# Heavy-chain and light-chain edits in an Fv against Clostridium acylphosphatase

Target, acylphosphatase from Clostridium: MYRIKVLINGHVQGVGFRYFVCSLASKFNLTGFVKNLDNGDVYLEAQGSKENLEEFTILLKEGNRFSTVLGVDIDKTDIIPSEHKFKMKY

Starting antibody Fv: VH: QVQLVQSGAEVKKPGASVKVSCKAFGYTFTRSFIHWVRQAPGQGLEWVGWILVRKGRTNYAQKFQGRVTMTRDTSISTAYMELSRLRSDDTAVYYCARQPWSLDFSYIWGQGTMVTVSS VL: DIQMTQSPSSVSASVGDRVTIACRASESIGNGLNWYQQRPGKAPQLLIYAASNLQSGVPSRFSGSGSGTDFTLTINSLQPEDFATYYCQQHNGNPTTFGGGTKLEIK

Folding the sequences together gives this model.
Amino acid sequence: MYRIKVLINGHVQGVGFRYFVCSLASKFNLTGFVKNLDNGDVYLEAQGSKENLEEFTILLKEGNRFSTVLGVDIDKTDIIPSEHKFKMKY
Amino acid sequence: QVQLVQSGAEVKKPGASVKVSCKAFGYTFTRSFIHWVRQAPGQGLEWVGWILVRKGRTNYAQKFQGRVTMTRDTSISTAYMELSRLRSDDTAVYYCARQPWSLDFSYIWGQGTMVTVSS
Amino acid sequence: DIQMTQSPSSVSASVGDRVTIACRASESIGNGLNWYQQRPGKAPQLLIYAASNLQSGVPSRFSGSGSGTDFTLTINSLQPEDFATYYCQQHNGNPTTFGGGTKLEIK
Repeated sequence: MYRIKVLINGHVQGVGFRYFVCSLASKFNLTGFVKNLDNGDVYLEAQGSKENLEEFTILLKEGNRFSTVLGVDIDKTDIIPSEHKFKMKY
Repeated sequence: QVQLVQSGAEVKKPGASVKVSCKAFGYTFTRSFIHWVRQAPGQGLEWVGWILVRKGRTNYAQKFQGRVTMTRDTSISTAYMELSRLRSDDTAVYYCARQPWSLDFSYIWGQGTMVTVSS
Repeated sequence: DIQMTQSPSSVSASVGDRVTIACRASESIGNGLNWYQQRPGKAPQLLIYAASNLQSGVPSRFSGSGSGTDFTLTINSLQPEDFATYYCQQHNGNPTTFGGGTKLEIK
């Protein structure tokens, strides 16, 4: 069980990217959240197995049909034991 | 140009297994999920599972856990679904459907494979 | 799993009528909803993706609206070839799930 924090830059707002992230997290049984930042980046935290998080991050870099992912910065952080959902934050 | 072509109809007895193939054309096979969805005669659409083609990772509906195996052969761009211990209520048309790696909304469906389970 | 409730289960209408089909998700799916047309003996064909976008080659009499939990497919000026069963599909959550279908009968 690991938790990561991810900062994503590029053309990633206004293009359904947060829904893409939520859908991807659901496929890999991750918990956490995703939100837009004021500077146009997307920030997320995701928690799950190491294998699931590795696949999740590979697919994040590809982005959805309408986005352009230019950079992905990933760091480990502390797990949240009672988290059961992946949420979109505003 | 993007197309999924499935294997032909099958007639099976209860207790047997069936393996349906789904050959992909016109896109990068490894950059997709392949879903399997079935439809019993006169009924709605029921999700069976998916395979992430690149790694062969699978996710099955709980109802089919232990009876279904999804595989692929990337050298011939073909996905497979095998369903074991068949029973009469497994009679359905089985579809494969591609979901792009980007998880966009453009699902492409195969033509379907009728599997009939009868004694 | 996210349940999709589709209504009505069937509808009879005349050529030229406006028909509306509803689909409701048990939790928010954003715009992660597709509409399919399935003619007898055929695979489902994508009509509408991302709740409101017309798939290439689909006549403009089809339209989709909604977001979150409540979605609508509208067929303006119904044609004889629109006789089919219509399904909604959410693919925002895992697993992907389908509505129960709406059989459209033309009189």

The site lay mainly on two helical stretches of the target, Y19 to F28 and N52 to E62, along with loop residues such as N64 and R65. Numbering is sequential along each chain and follows no antibody scheme. Every structure and binding outcome came from computation, and none was measured. Each mutant was built on the current lead, initially the starting Fv, and compared with it.

## Light-chain G30D

Taken on its own, light-chain G30D appeared to disfavor predicted binding. The glycine, in CDR-L1, had only grazed target Y19, and with aspartate there the complex could not be modeled reliably. A charge may have been unwelcome beside the aromatic ring, but there was no dependable structure to confirm this. The edit was dropped.

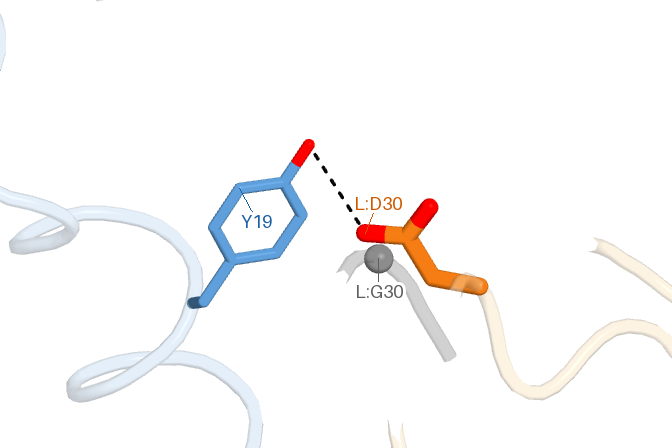
Light-chain G30D beside target Y19, with the old residue in gray, the new one in orange and the target in blue. Each close-up shows one of several predicted models, with close polar atoms joined by dashes; the discussion ignores those that don't recur across predictions.

## Light-chain N92F

Light-chain N92F probably left the Fv binding far more tightly, according to the prediction. The asparagine, in CDR-L3, had made a backbone hydrogen bond to target S23. Phenylalanine kept that bond and also settled against target Y19 and C22. The gain plausibly came from covering these largely nonpolar side chains without giving up the polar contact. This mutant became the current lead.

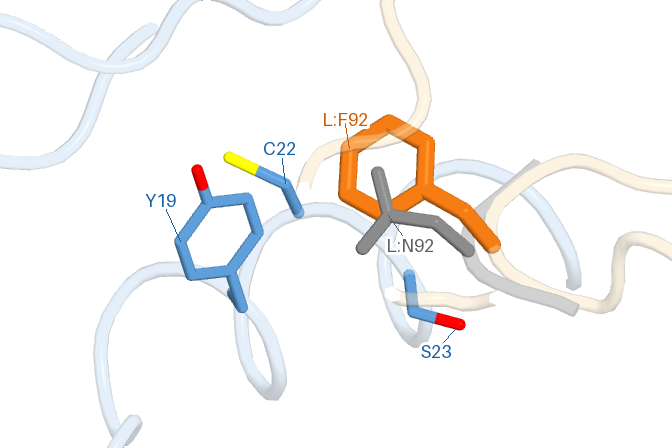
Light-chain N92F with target Y19, C22 and S23.

## Heavy-chain W101L and light-chain N94L

Heavy-chain W101L and light-chain N94L were modeled together, and they appeared to impair binding severely. The CDR-H3 tryptophan had rested on target I58, L59 and E62. The CDR-L3 asparagine had lain against target S26 and K27, with a backbone hydrogen bond to S26.

The mutant gave no trustworthy pose. Leucine may have been too small to replace the tryptophan or a poor substitute for the polar asparagine, but the two effects could not be separated. Neither edit was kept.

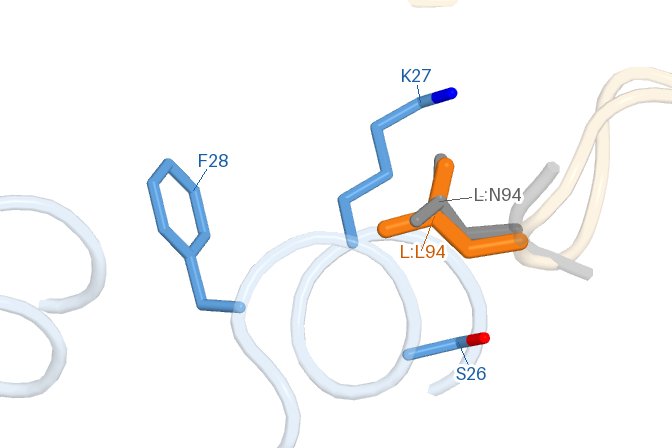
Light-chain N94L with target S26, K27 and F28.

## Light-chain G30M

When light-chain G30M was applied, predicted binding went up. Where glycine had scarcely reached target Y19, methionine packed against both Y19 and M88. A flexible, nonpolar side chain seemed to suit this patch, which would also fit the poorer result with aspartate. The edit joined light-chain N92F in the current lead.

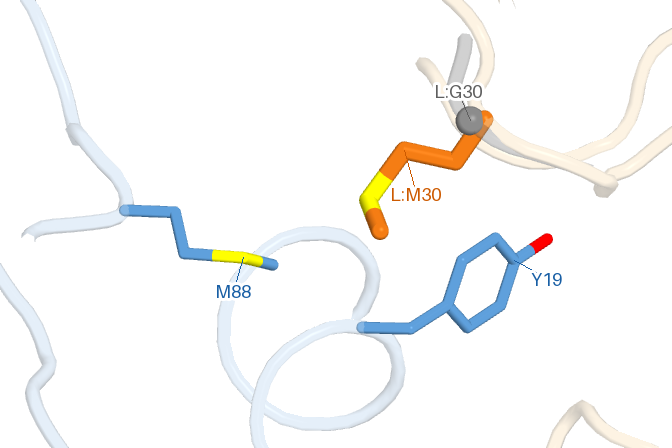
Light-chain G30M with target Y19 and M88.

## Heavy-chain L103I

With heavy-chain L103I, the complex was predicted to form less readily. The CDR-H3 leucine had nestled among target F20, S23, L24 and K27. Isoleucine touched the same residues, and heavy-chain D104 even gained a salt bridge to target R65, so the contacts did not explain the loss. Branching closer to the backbone may have fitted the helix surface less well. Leucine stayed.

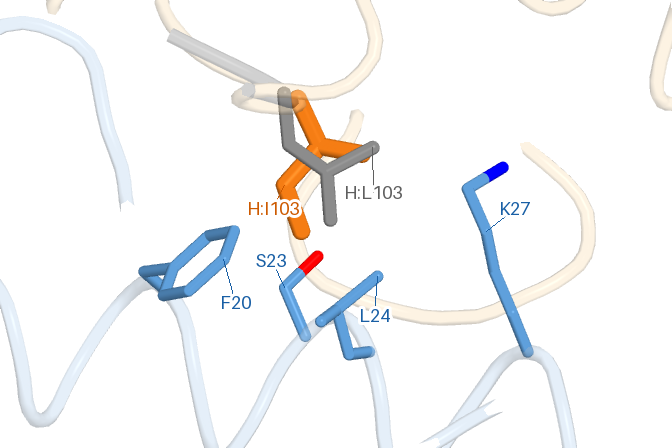
Heavy-chain L103I with target F20, S23, L24 and K27.

## Light-chain M30W

Light-chain M30W was probably a neutral change for predicted binding. Tryptophan kept methionine's contacts with target Y19 and M88 and extended to Y90. The wider reach brought no clear benefit, suggesting that covering Y19 and M88 was most of what this position could offer. The current lead retained methionine.

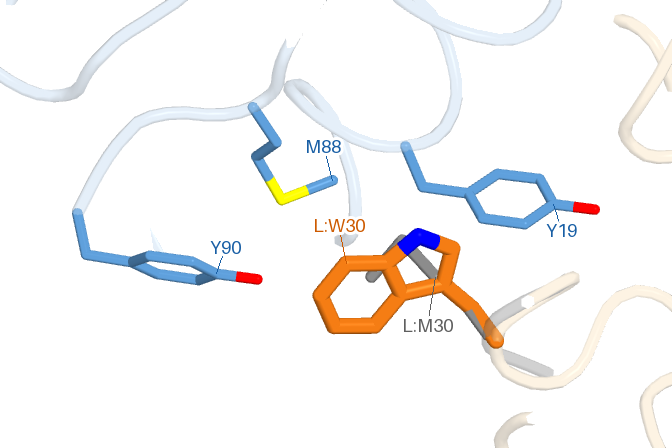
Light-chain M30W with target Y19, M88 and Y90.

## Heavy-chain L103P

By itself, heavy-chain L103P appeared to disfavor predicted binding strongly. Leucine had fitted against target F20, S23, L24 and K27, whereas the proline mutant could not be placed on the target with confidence. Proline is shorter and restricts the backbone, so it may have both removed packing and distorted CDR-H3. It was not carried forward.

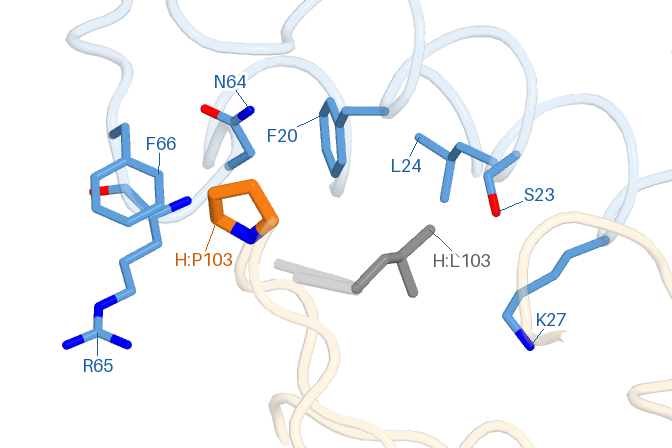
Heavy-chain L103P laid onto the earlier design's pose, with target F20, S23, L24, K27 and N64 to F66.

## Heavy-chain L103G

In the model, heavy-chain L103G probably left the Fv binding less tightly. Of leucine's contacts along the target helix, glycine retained only a faint touch on F20. Heavy-chain F33, L52 and W101 also lost their packing on target L59, F28 and I58, respectively.

Heavy-chain R57 gained contact with target F28, and heavy-chain D104 formed a salt bridge to target R65, but these evidently did not compensate. Leucine seemed to help seat the neighboring loops, and it was retained.

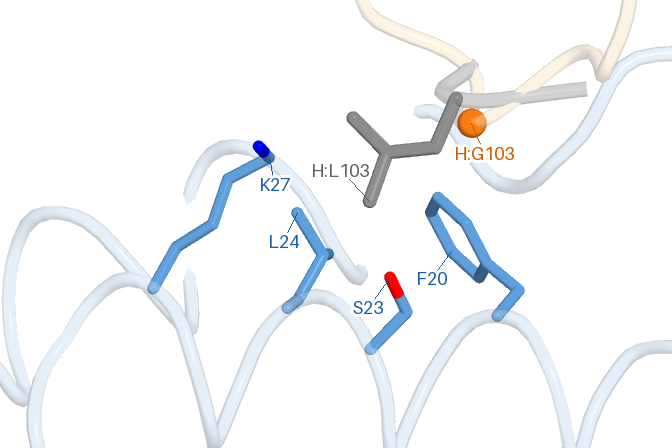
Heavy-chain L103G with target F20, S23, L24 and K27.

## Heavy-chain H35E

The edit modeled here was heavy-chain H35E, and it appeared to impair binding greatly. The CDR-H1 histidine had only brushed target K27, and glutamate made no stable target contact despite the lysine's opposite charge. Heavy-chain F33, W50 and W101 came away from target L59, K27 and I58, respectively. Meanwhile heavy-chain S102 met target F20, and heavy-chain D104 met target R65 and F66.

This rearrangement suggested that histidine supported the surrounding aromatic residues in a way glutamate could not. The current lead was unchanged.

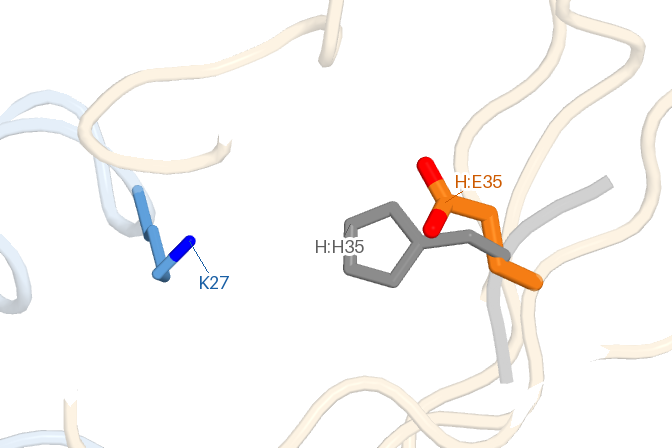
Heavy-chain H35E with target K27.

## Heavy-chain D104V

Once heavy-chain D104V was applied, computed binding went down. The CDR-H3 aspartate had lightly touched target R65, while valine lay against target Y19 and S23. Heavy-chain F33 traded target L59 for L24, and heavy-chain W101 traded target I58 for F20. Heavy-chain R57 gained target F28, but heavy-chain L103 lost target F20. The new nonpolar contact may have drawn the Fv out of a better seating, and the edit was dropped.

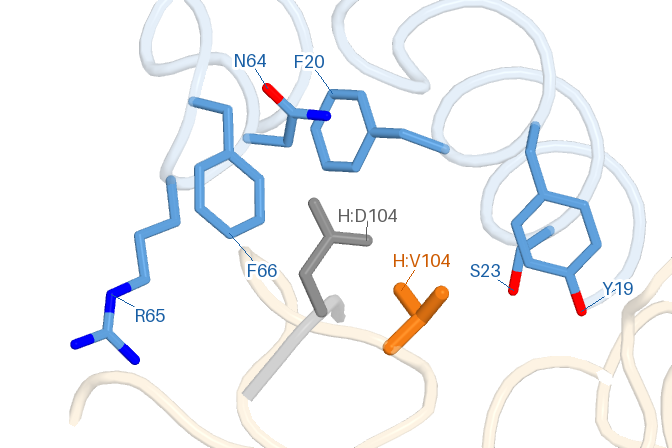
Heavy-chain D104V with target Y19, F20, S23 and N64 to F66.

## Light-chain H91D

After light-chain H91D, the complex was expected to form more readily. Both the old and new CDR-L3 residues made a backbone hydrogen bond to target S23. The differences lay elsewhere: heavy-chain R57 packed against target F28, and heavy-chain D104 formed a salt bridge with target R65.

The benefit may have been indirect, although both contacts had also appeared with heavy-chain L103G and so did not fully explain it. The edit entered the current lead alongside light-chain G30M and N92F.

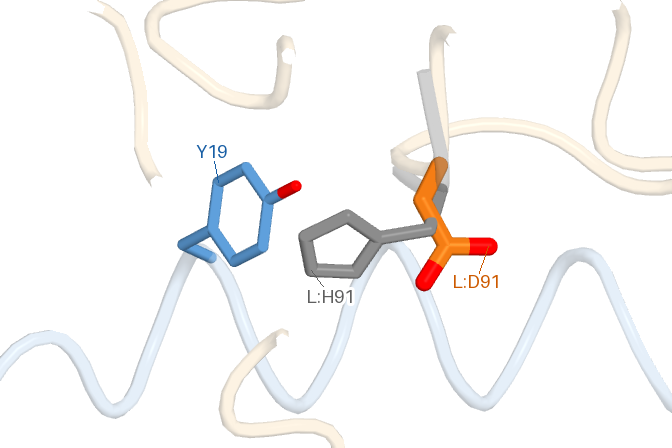
Light-chain H91D with target Y19.

## Heavy-chain F33D

Heavy-chain F33D was predicted to give a much worse binder. The CDR-H1 phenylalanine had spanned the two target helices by touching K27 and L59. With aspartate, no reliable pose emerged. A short, charged side chain presumably could not replace a ring lying against leucine and the hydrocarbon stem of lysine. Phenylalanine stayed.

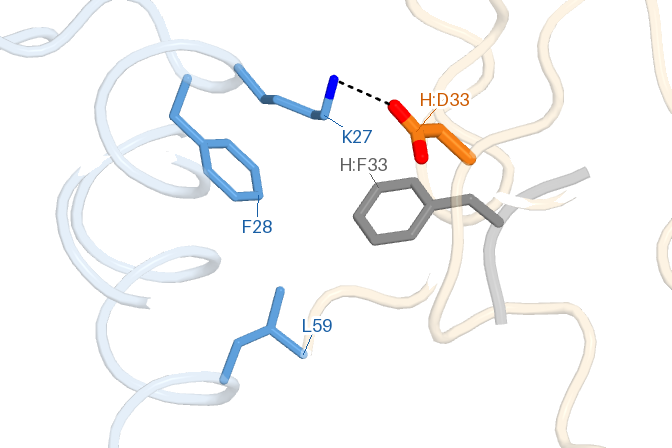
Heavy-chain F33D with target K27, F28 and L59.

## Heavy-chain L103I on the light-chain D91 background

Taken alone on the updated lead, heavy-chain L103I appeared to disfavor predicted binding sharply. This time isoleucine kept target F20 and K27 but lost leucine's contacts with S23 and L24. Heavy-chain F33, L52 and W101 also lost target L59, F28 and I58, as they had with glycine here. Losses on both backgrounds suggested that leucine's shape mattered beyond its hydrophobicity. The edit was again discarded.

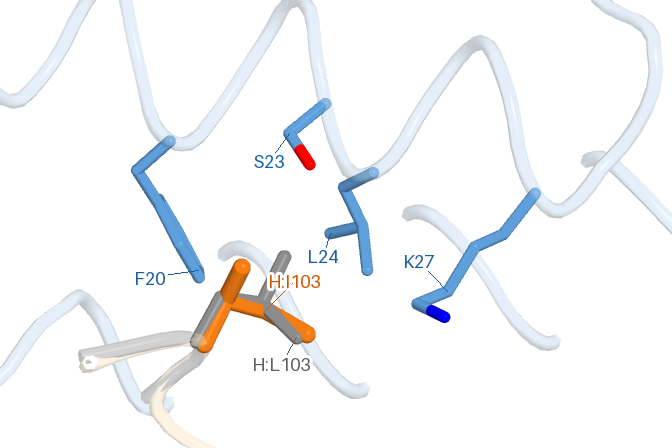
Heavy-chain L103I among target F20, S23, L24 and K27.

## Heavy-chain L52Y and light-chain N31M

Heavy-chain L52Y and light-chain N31M were modeled as a pair, and they appeared to enhance binding. In CDR-H2, leucine had touched target F28, whereas tyrosine covered F28, E55 and L59 and hydrogen-bonded to E55. In CDR-L1, methionine turned asparagine's glancing contact with target Y19 into packing.

Heavy-chain F33 also reached target F28, and heavy-chain R57 moved its hydrogen bond from target N52 to the K27 backbone. The salt bridge from heavy-chain D104 to target R65 was lost, as was the backbone hydrogen bond between light-chain N94 and target S26.

Tyrosine plausibly suited a mixed nonpolar and acidic patch, and methionine an aromatic one, but neither could be credited alone. Both were carried into the current lead.

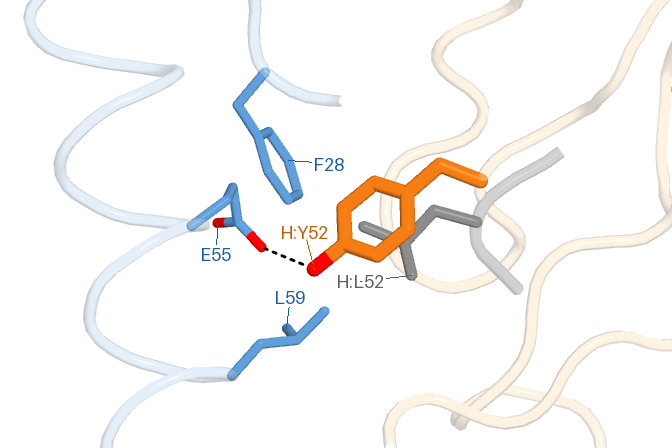
Heavy-chain L52Y with target F28, E55 and L59.

## Heavy-chain D104W

When heavy-chain D104W was applied, predicted binding fell steeply. Aspartate had rested against target R65. Tryptophan lay on target Y19 instead, and heavy-chain F33 and Y52 both lost target L59. As with valine, a nonpolar residue here seemed to engage Y19 at the expense of the other helix. Aspartate was kept.

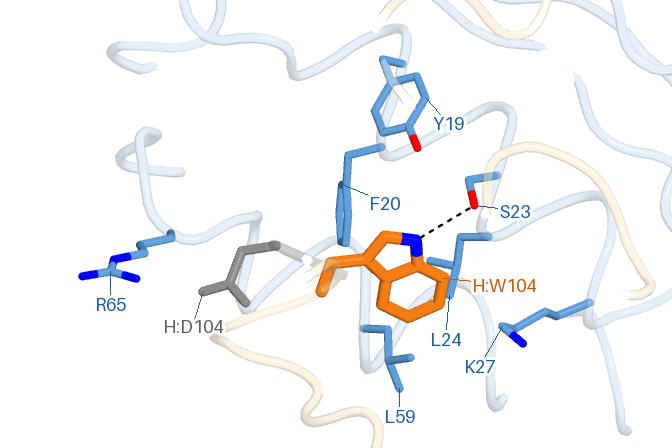
Heavy-chain D104W with target residues including Y19, L59 and R65.

## The final design and what the target favors

The best design combined light-chain G30M, N31M, H91D and N92F with heavy-chain L52Y. Its predicted binding was far better than that of the starting Fv, and its interface was modeled with confidence.

Final Fv: VH: QVQLVQSGAEVKKPGASVKVSCKAFGYTFTRSFIHWVRQAPGQGLEWVGWIYVRKGRTNYAQKFQGRVTMTRDTSISTAYMELSRLRSDDTAVYYCARQPWSLDFSYIWGQGTMVTVSS VL: DIQMTQSPSSVSASVGDRVTIACRASESIMMGLNWYQQRPGKAPQLLIYAASNLQSGVPSRFSGSGSGTDFTLTINSLQPEDFATYYCQQDFGNPTTFGGGTKLEIK

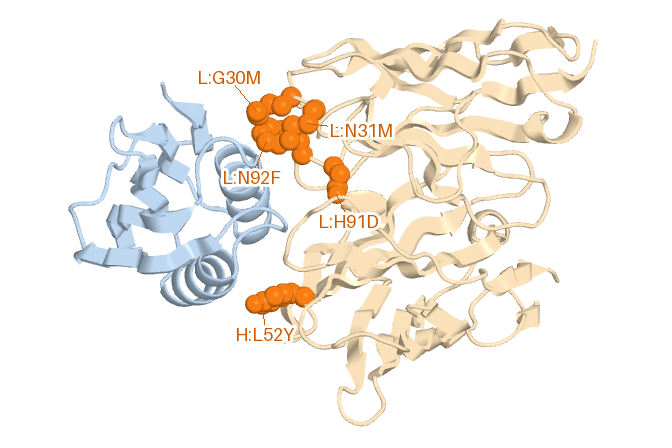
The whole final complex, with the target in pale blue, the Fv in pale orange and side chains that differ from the start as orange spheres.

The predictions favored nonpolar cover around target Y19. That meant phenylalanine at light-chain 92 and methionine at light-chain 30, where tryptophan did about as well. Aspartate was preferred to histidine at light-chain 91 for unclear reasons. Methionine at light-chain 31 and tyrosine at heavy-chain 52 were favored as a pair.

Across the helices, the predictions favored keeping the ring of heavy-chain F33 on target K27 and L59, the exact shape of heavy-chain L103, and histidine at heavy-chain 35. Heavy-chain W101 and light-chain N94 also looked worth preserving, though they were only changed together. Heavy-chain R31 and R54 paired with target E62 and E55, but were never varied.

The predictions argued against acidic residues at light-chain 30 and heavy-chain 33 or 35, against isoleucine, proline or glycine at heavy-chain 103, and against nonpolar replacements for heavy-chain D104. Added packing tended to be favored only when the heavy chain kept its modeled contacts with target I58 and L59.